# Substitutions in a minibinder against an HPt domain-containing protein

The target is an HPt domain-containing protein from leotiomyceta.

Target sequence: MSIPGAEDQIDPATFEQILEMDEDEVEREFSKSIVYDFFGQADQTFKKMDKELEKKEGKYLKELSELGHFLKGSSATLGLTKVKDSCEKIQHYGQLKDDAGTKDITEDKAQENLAKIIKQAKTEFTDVKEILKEFYQDKGDDEEEEEEEAPAAAAAAKA

Starting minibinder: SYEEIMRRLRQGDLAEKLRLLLKFREQYAEARDIMERGEPSEEQREEYERLKREYRELKREAAQ

Backbone model:
Amino acid sequence: MSIPGAEDQIDPATFEQILEMDEDEVEREFSKSIVYDFFGQADQTFKKMDKELEKKEGKYLKELSELGHFLKGSSATLGLTKVKDSCEKIQHYGQLKDDAGTKDITEDKAQENLAKIIKQAKTEFTDVKEILKEFYQDKGDDEEEEEEEAPAAAAAAKA
Amino acid sequence: SYEEIMRRLRQGDLAEKLRLLLKFREQYAEARDIMERGEPSEEQREEYERLKREYRELKREAAQ
Repeated sequence: MSIPGAEDQIDPATFEQILEMDEDEVEREFSKSIVYDFFGQADQTFKKMDKELEKKEGKYLKELSELGHFLKGSSATLGLTKVKDSCEKIQHYGQLKDDAGTKDITEDKAQENLAKIIKQAKTEFTDVKEILKEFYQDKGDDEEEEEEEAPAAAAAAKA
Repeated sequence: SYEEIMRRLRQGDLAEKLRLLLKFREQYAEARDIMERGEPSEEQREEYERLKREYRELKREAAQ
């Protein structure tokens, strides 16, 4: 059984494949490490997107498309459906294409669309991040209360 | 080969790492099924233990 109430944001079949890689279904050290690594990568990717769209220097649209493609792949493998779809749009707009990636759009239109979709992608990312943090914290909270609050299990997985 | 899979896993992004792990898991699952059906040969038991170690190592590297 996947995460209740989140099926529209996290595809159950896809995310279950990641959970099945865990050796311990209570600790879930592997899947938690992968998911939290994704959080860090997504945060950095959105910062790069903001920088490129603000500066608009050089091949910034190509860079935005590559960043979108990167995050689309990562989110797709975790089953983060809304984030993946929004990143695909980022990829298309960076290529000067419409939502479906079939018709040309102007650079001005692409800039406008990118500003909107990056904000949307960040919101979708924040939403799933909170869902997944709750999912993993529920399984690990009791084990870390006796010491110092730290995601100590994540430190071992991040080595 | 395992070394080639490890090399690709180290070079790949998160999507590629997970794709390689899922593919390797198929081999591990097949070896595990043989062990569970009973009466595995010594060679089959050795292969299972090897794949189990390698799968664990690949997961550790992917989660780095």

All structures and binding effects described here are computed predictions, with no experimental measurements behind them.

1. The first candidate carries L22P in the binder's second helix, where Leu22 rests against target Met21. It scores far below the parent sequence, and no reliable binding arrangement emerges. Proline lacks the backbone NH needed for helical hydrogen bonding, so it probably distorts this helix.

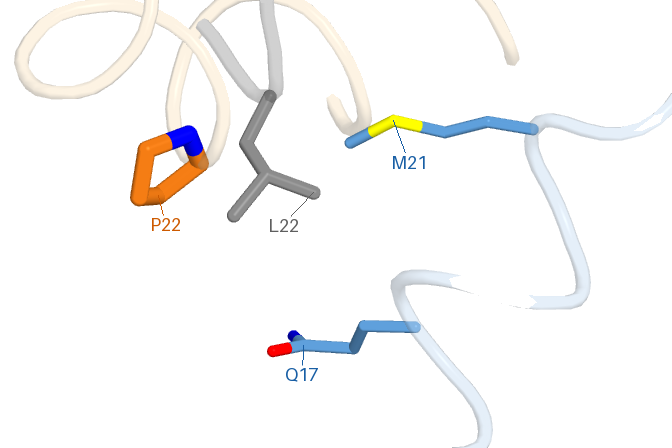
L22P overlaid on the parent's pose near target Gln17 and Met21, with the old side chain gray, the new one orange and target residues blue. Dashes in these pictures mark polar contacts in a single prediction; some don't hold up in repeat predictions, and the text doesn't count them.

2. K17R and Q27L alter second-helix residues with no lasting target contact, while K59M alters the third helix. There, Lys59 hydrogen-bonds to the backbone of target Met21, lies against Met21 and Phe30, and forms a salt bridge with Glu23. The predicted loss is large, and the binder cannot be placed with confidence. Removing the lysine's charged tip is the likeliest cause, though the substitutions are not separated here.

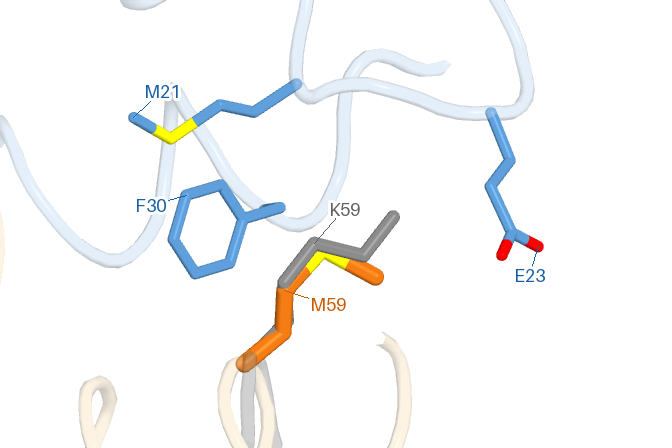
K59M beside target Met21, Glu23 and Phe30.

3. Y55F removes the hydroxyl from third-helix Tyr55, which only grazes target Met21. The modelled interface improves, and this candidate becomes the parent sequence. Phe55 now settles against Met21, although binder Leu18 loses contact with that methionine and binder Ala63 with target Phe30. A wholly nonpolar ring plausibly suits the greasy methionine side chain better.

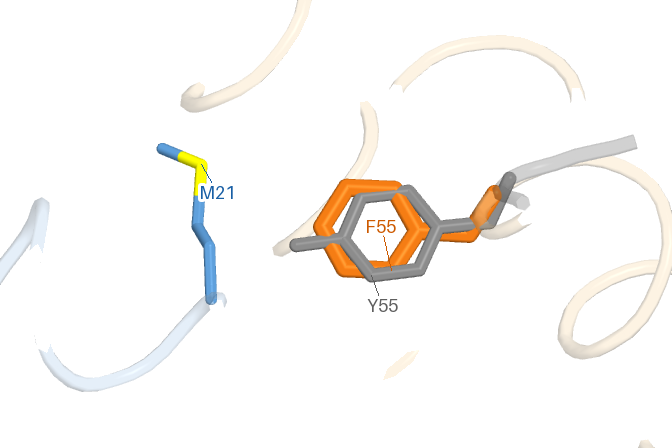
Y55F beside target Met21.

4. R56E reverses the charge of third-helix Arg56, a salt-bridge partner of target Glu23. Predicted binding is essentially unchanged, and the parent stays. Glu56 sits near the like-charged Glu23, and binder Lys59 also loses its bridge to that residue. These charge pairs apparently contribute little, perhaps because water screens them on this target loop.

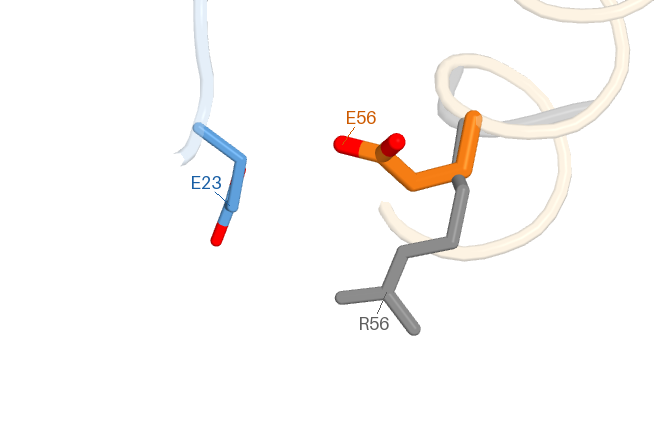
R56E beside target Glu23.

5. This candidate combines L14Y and K59D. Second-helix Leu14 nestles against target Ile34 and Phe38, while Lys59 engages target Met21, Glu23 and Phe30. It is predicted to bind far worse, with no dependable pose. Tyrosine may crowd the leucine's site, and aspartate cannot donate the lysine's hydrogen bond and brings negative charge toward Glu23. Either could be responsible.

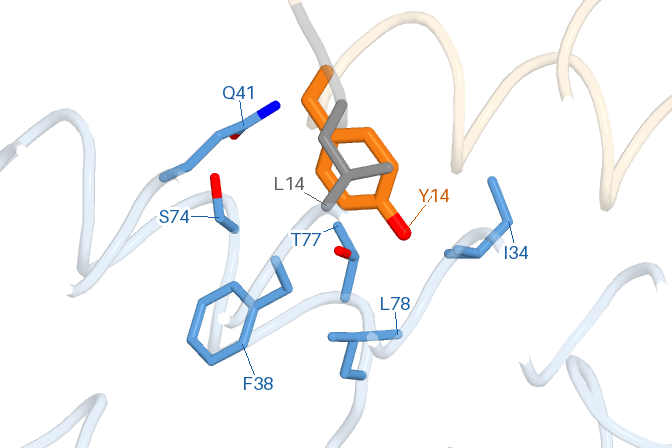
L14Y overlaid on the parent's pose among target Ile34, Phe38, Gln41, Ser74, Thr77 and Leu78.

6. L22R replaces a leucine that now touches target Gln17 and Met21, and K52R changes a third-helix lysine with no steady partner. The candidate scores below the parent. Arg22 hydrogen-bonds to Gln17 and still touches Met21, while Arg52 pairs with target Glu23. However, binder Leu14 trades target Phe38 for Thr77, binder Leu18 trades Ile34 for Phe30, and binder Asp13 leaves Phe70. The new polar contacts seem not to compensate for this shifted packing.

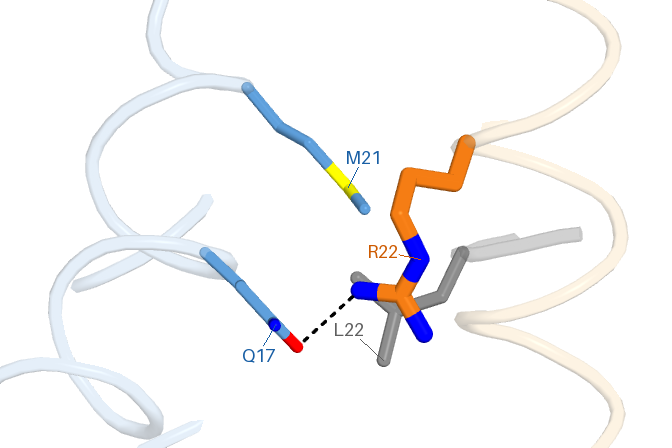
L22R beside target Gln17 and Met21.

7. L22H changes the same leucine, together with A63L near the end of the third helix, where the backbone of Ala63 hydrogen-bonds to target Ser33. The modelled interface deteriorates. Leu63 reaches target Phe30, Ser33 and Ile34, but His22 keeps only Gln17. Among other shifts, binder Leu14 loses target Phe38 and binder Lys59 its salt bridge. Reduced cover of target Met21 by position 22 may contribute, but neither substitution is isolated.

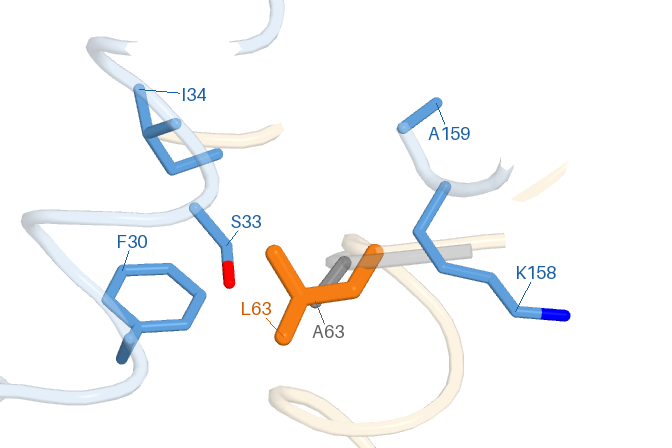
A63L near target Phe30, Ser33 and Ile34, with the old binder overlaid on the new pose.

8. D13Y, L18E and L21M come together. Binder Asp13, in a loop, touches target Phe70. In the second helix, Leu18 contacts target Ile18, Ile34 and Thr77, and Leu21 contacts target Met21 and Phe30. A large predicted loss follows, leaving the pose uncertain. Burying glutamate in a mostly nonpolar site is the main suspect, although the other substitutions may share the blame.

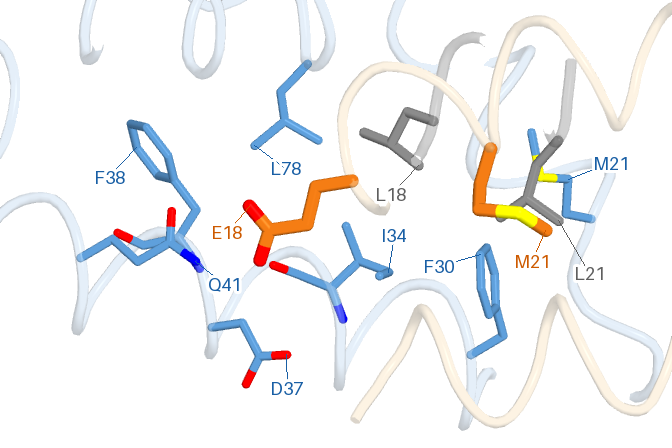
L18E and L21M overlaid on the parent's pose near target Met21, Phe30, Ile34, Phe38 and Leu78.

9. L22R appears alone, again replacing the leucine against target Gln17 and Met21. This candidate scores far below the parent. Arg22 hydrogen-bonds to Gln17 but no longer lies against Met21, and binder Lys59 loses its bridge to target Glu23. A charged side chain seems poorly suited beside the methionine. The milder loss in candidate 6 suggests that K52R partly offsets the damage.

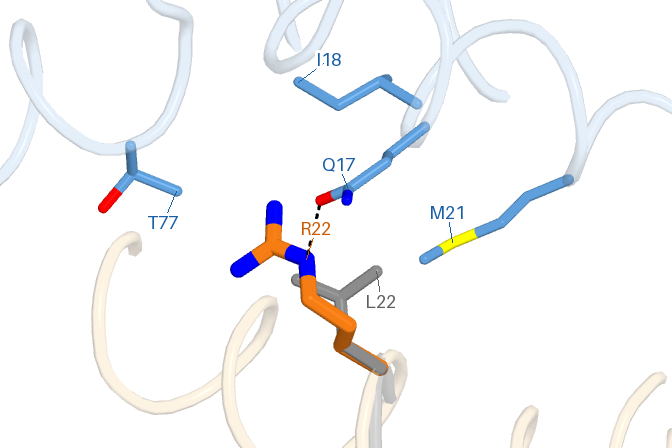
L22R near target Gln17, Ile18, Met21 and Thr77, with the old binder overlaid on the new pose.

10. L18I reshapes the leucine that touches target Ile18, Ile34 and Thr77, while K59M replaces the lysine at target Met21, Glu23 and Phe30. The candidate is predicted to bind worse. Binder Ile18 keeps the leucine's partners, and Met59 still touches Met21 and Phe30 but forms neither the hydrogen bond nor the salt bridge. That points toward position 59 as the cause.

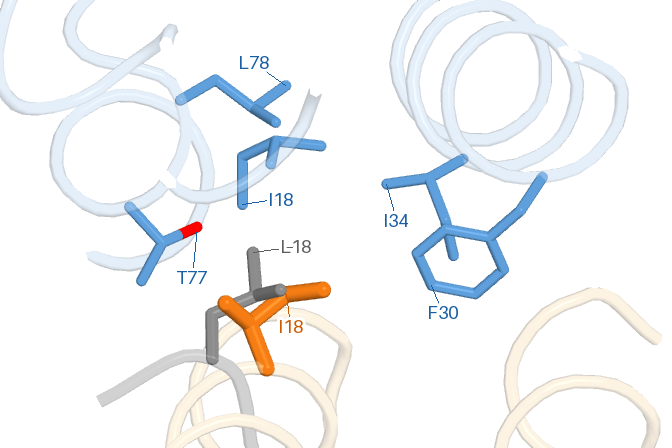
L18I among target Ile18, Phe30, Ile34, Thr77 and Leu78.

11. E49Y replaces a third-helix glutamate that has no persistent target contact. The candidate scores level with the parent, which is retained. Tyr49 finds no partner either, so its ring presumably adds nothing to the interface.

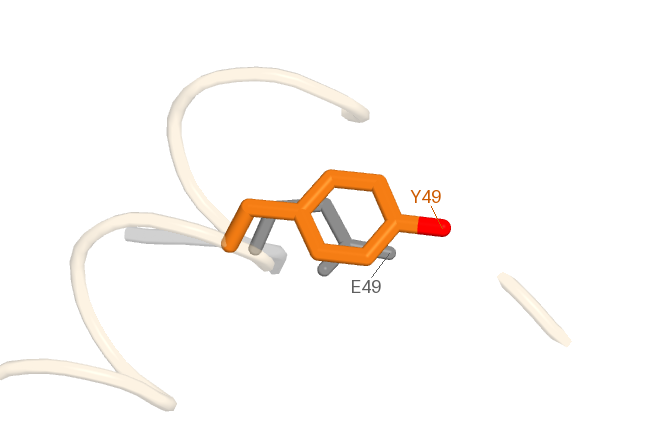
E49Y, with no target residue close enough to be drawn.

12. I5T, R25Y and K52R are combined. First-helix Ile5 and third-helix Lys52 have no steady target contacts, whereas second-helix Arg25 forms a salt bridge with target Glu20. There is no clear predicted change, so the parent remains. Tyr25 lies against Glu20 and target Met21, binder Leu18 gains target Leu78, and Thr5 and Arg52 stay unengaged. The added packing may balance the lost bridge, or another substitution may mask a gain.

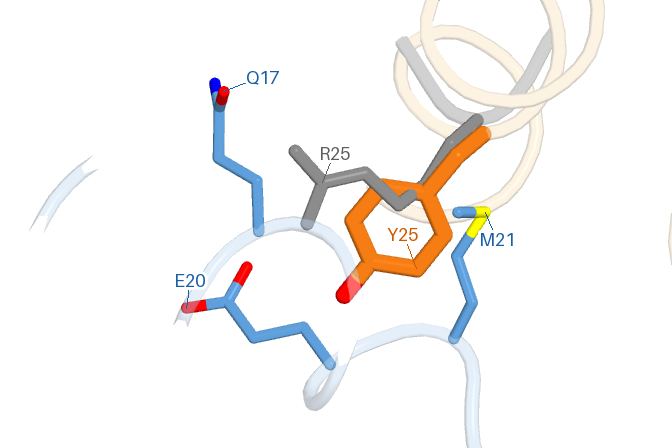
R25Y beside target Gln17, Glu20 and Met21.

13. K59M now stands alone, replacing the lysine that engages target Met21, Glu23 and Phe30. The modelled interface deteriorates sharply. Met59 preserves the nonpolar contacts but loses both polar ones. Since the Glu23 bridge disappears without penalty in candidate 4, the hydrogen bond to the Met21 backbone is probably the important one. The smaller loss in candidate 10 hints that L18I helps, though the contacts do not show why.

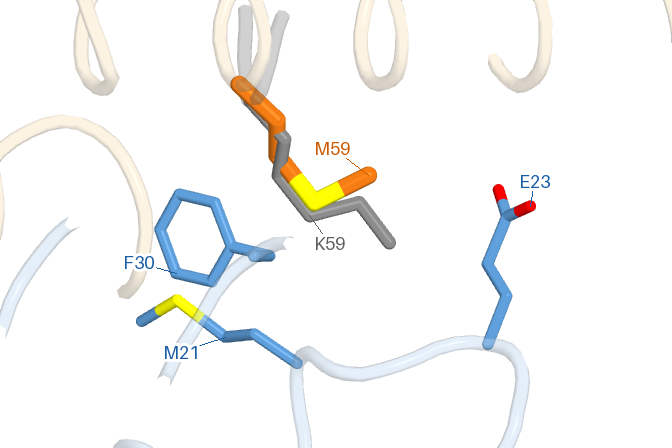
K59M beside target Met21, Glu23 and Phe30.

14. This candidate joins R25Y, E54Q and A63L. Arg25 pairs with target Glu20, third-helix Glu54 has no steady partner, and the Ala63 backbone hydrogen-bonds to target Ser33. The result is a predicted gain, and all three substitutions enter the parent sequence. Tyr25 covers target Glu20 and Met21, Leu63 spans Phe30, Ser33 and Ile34, and Gln54 remains unengaged. Binder Leu18 also reaches target Leu78, and binder Arg56 rests against Glu23. Broader nonpolar coverage is a plausible reason, but no substitution can take the credit alone.

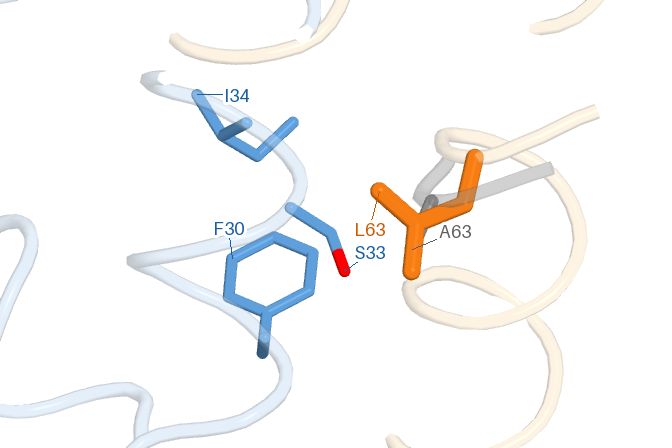
A63L beside target Phe30, Ser33 and Ile34.

15. L18I is paired with L22Y. Leu18 currently touches target Ile18, Ile34, Thr77 and Leu78, and Leu22 touches target Gln17 and Met21. The candidate scores above the parent and replaces it. Binder Ile18 keeps Ile34, Thr77 and Leu78, while Tyr22 retains the leucine's partners and adds a hydrogen bond to target Glu20. Binder Arg56 no longer rests against target Glu23, and Lys59 loses its bridge there. Tyrosine may suit position 22 by combining a broad, uncharged ring with a hydroxyl, though its share of the gain is unknown.

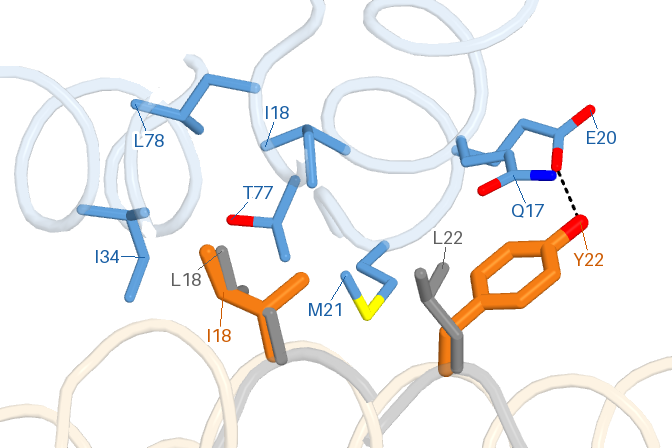
L18I and L22Y near target Gln17, Ile18, Glu20, Met21, Ile34, Thr77 and Leu78.

16. D13N, I18L and K52R come next. Binder Asp13 just brushes target Phe70, binder Ile18 contacts target Ile34, Thr77 and Leu78, and Lys52 has no lasting partner. The candidate is predicted to bind worse. Asn13 makes no steady contact, and Arg52 pairs with target Glu23. Leu18 exchanges Leu78 for target Ile18 and Phe30, while binder Leu14 and Ala15 lose target Gln41 and Gly73, respectively. Isoleucine may seat the second helix better, although the accompanying substitutions leave this uncertain.

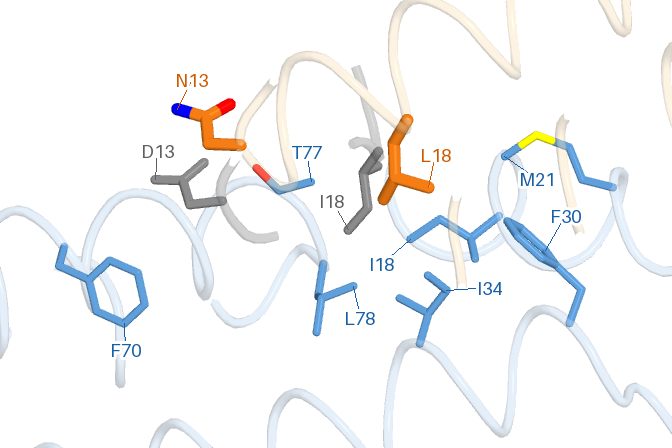
I18L and D13N near target Ile18, Phe30, Ile34, Phe70, Thr77 and Leu78.

Candidate 15 is the best design overall. It carries L18I, L22Y, R25Y, E54Q, Y55F and A63L, has a confidently modelled interface, and is predicted to bind far better than the starting minibinder.

Final sequence: SYEEIMRRLRQGDLAEKIRLLYKFYEQYAEARDIMERGEPSEEQREEYERLKRQFRELKREALQ

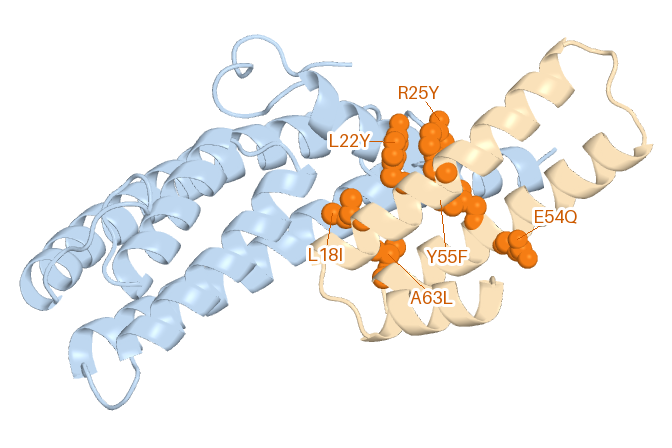
The final complex, with the target pale blue, the binder pale orange and side chains that differ from the start shown as orange spheres.

Against this target, the predictions favor a largely nonpolar face on the binder's second and third helices. Binder Leu14 and Ile18 supply aliphatic side chains to the patch formed by target Ile34, Phe38, Thr77 and Leu78, while Leu63 covers target Phe30 and Ile34. Target Met21 is best surrounded by binder Leu21 and the rings of Tyr22, Tyr25 and Phe55, with Tyr22 also hydrogen-bonding to target Glu20. Of these substitutions, only Y55F shows a predicted gain on its own.

The predictions also favor keeping lysine at binder position 59, probably for its hydrogen bond to the target Met21 backbone. Salt bridges to target Glu20 and Glu23 appear less important. Proline or arginine at binder position 22 and methionine at 59 are the clearest things to avoid. Histidine at 22, tyrosine at 14 and acidic residues at 18 or 59 are also suspect, though they appear only alongside other substitutions.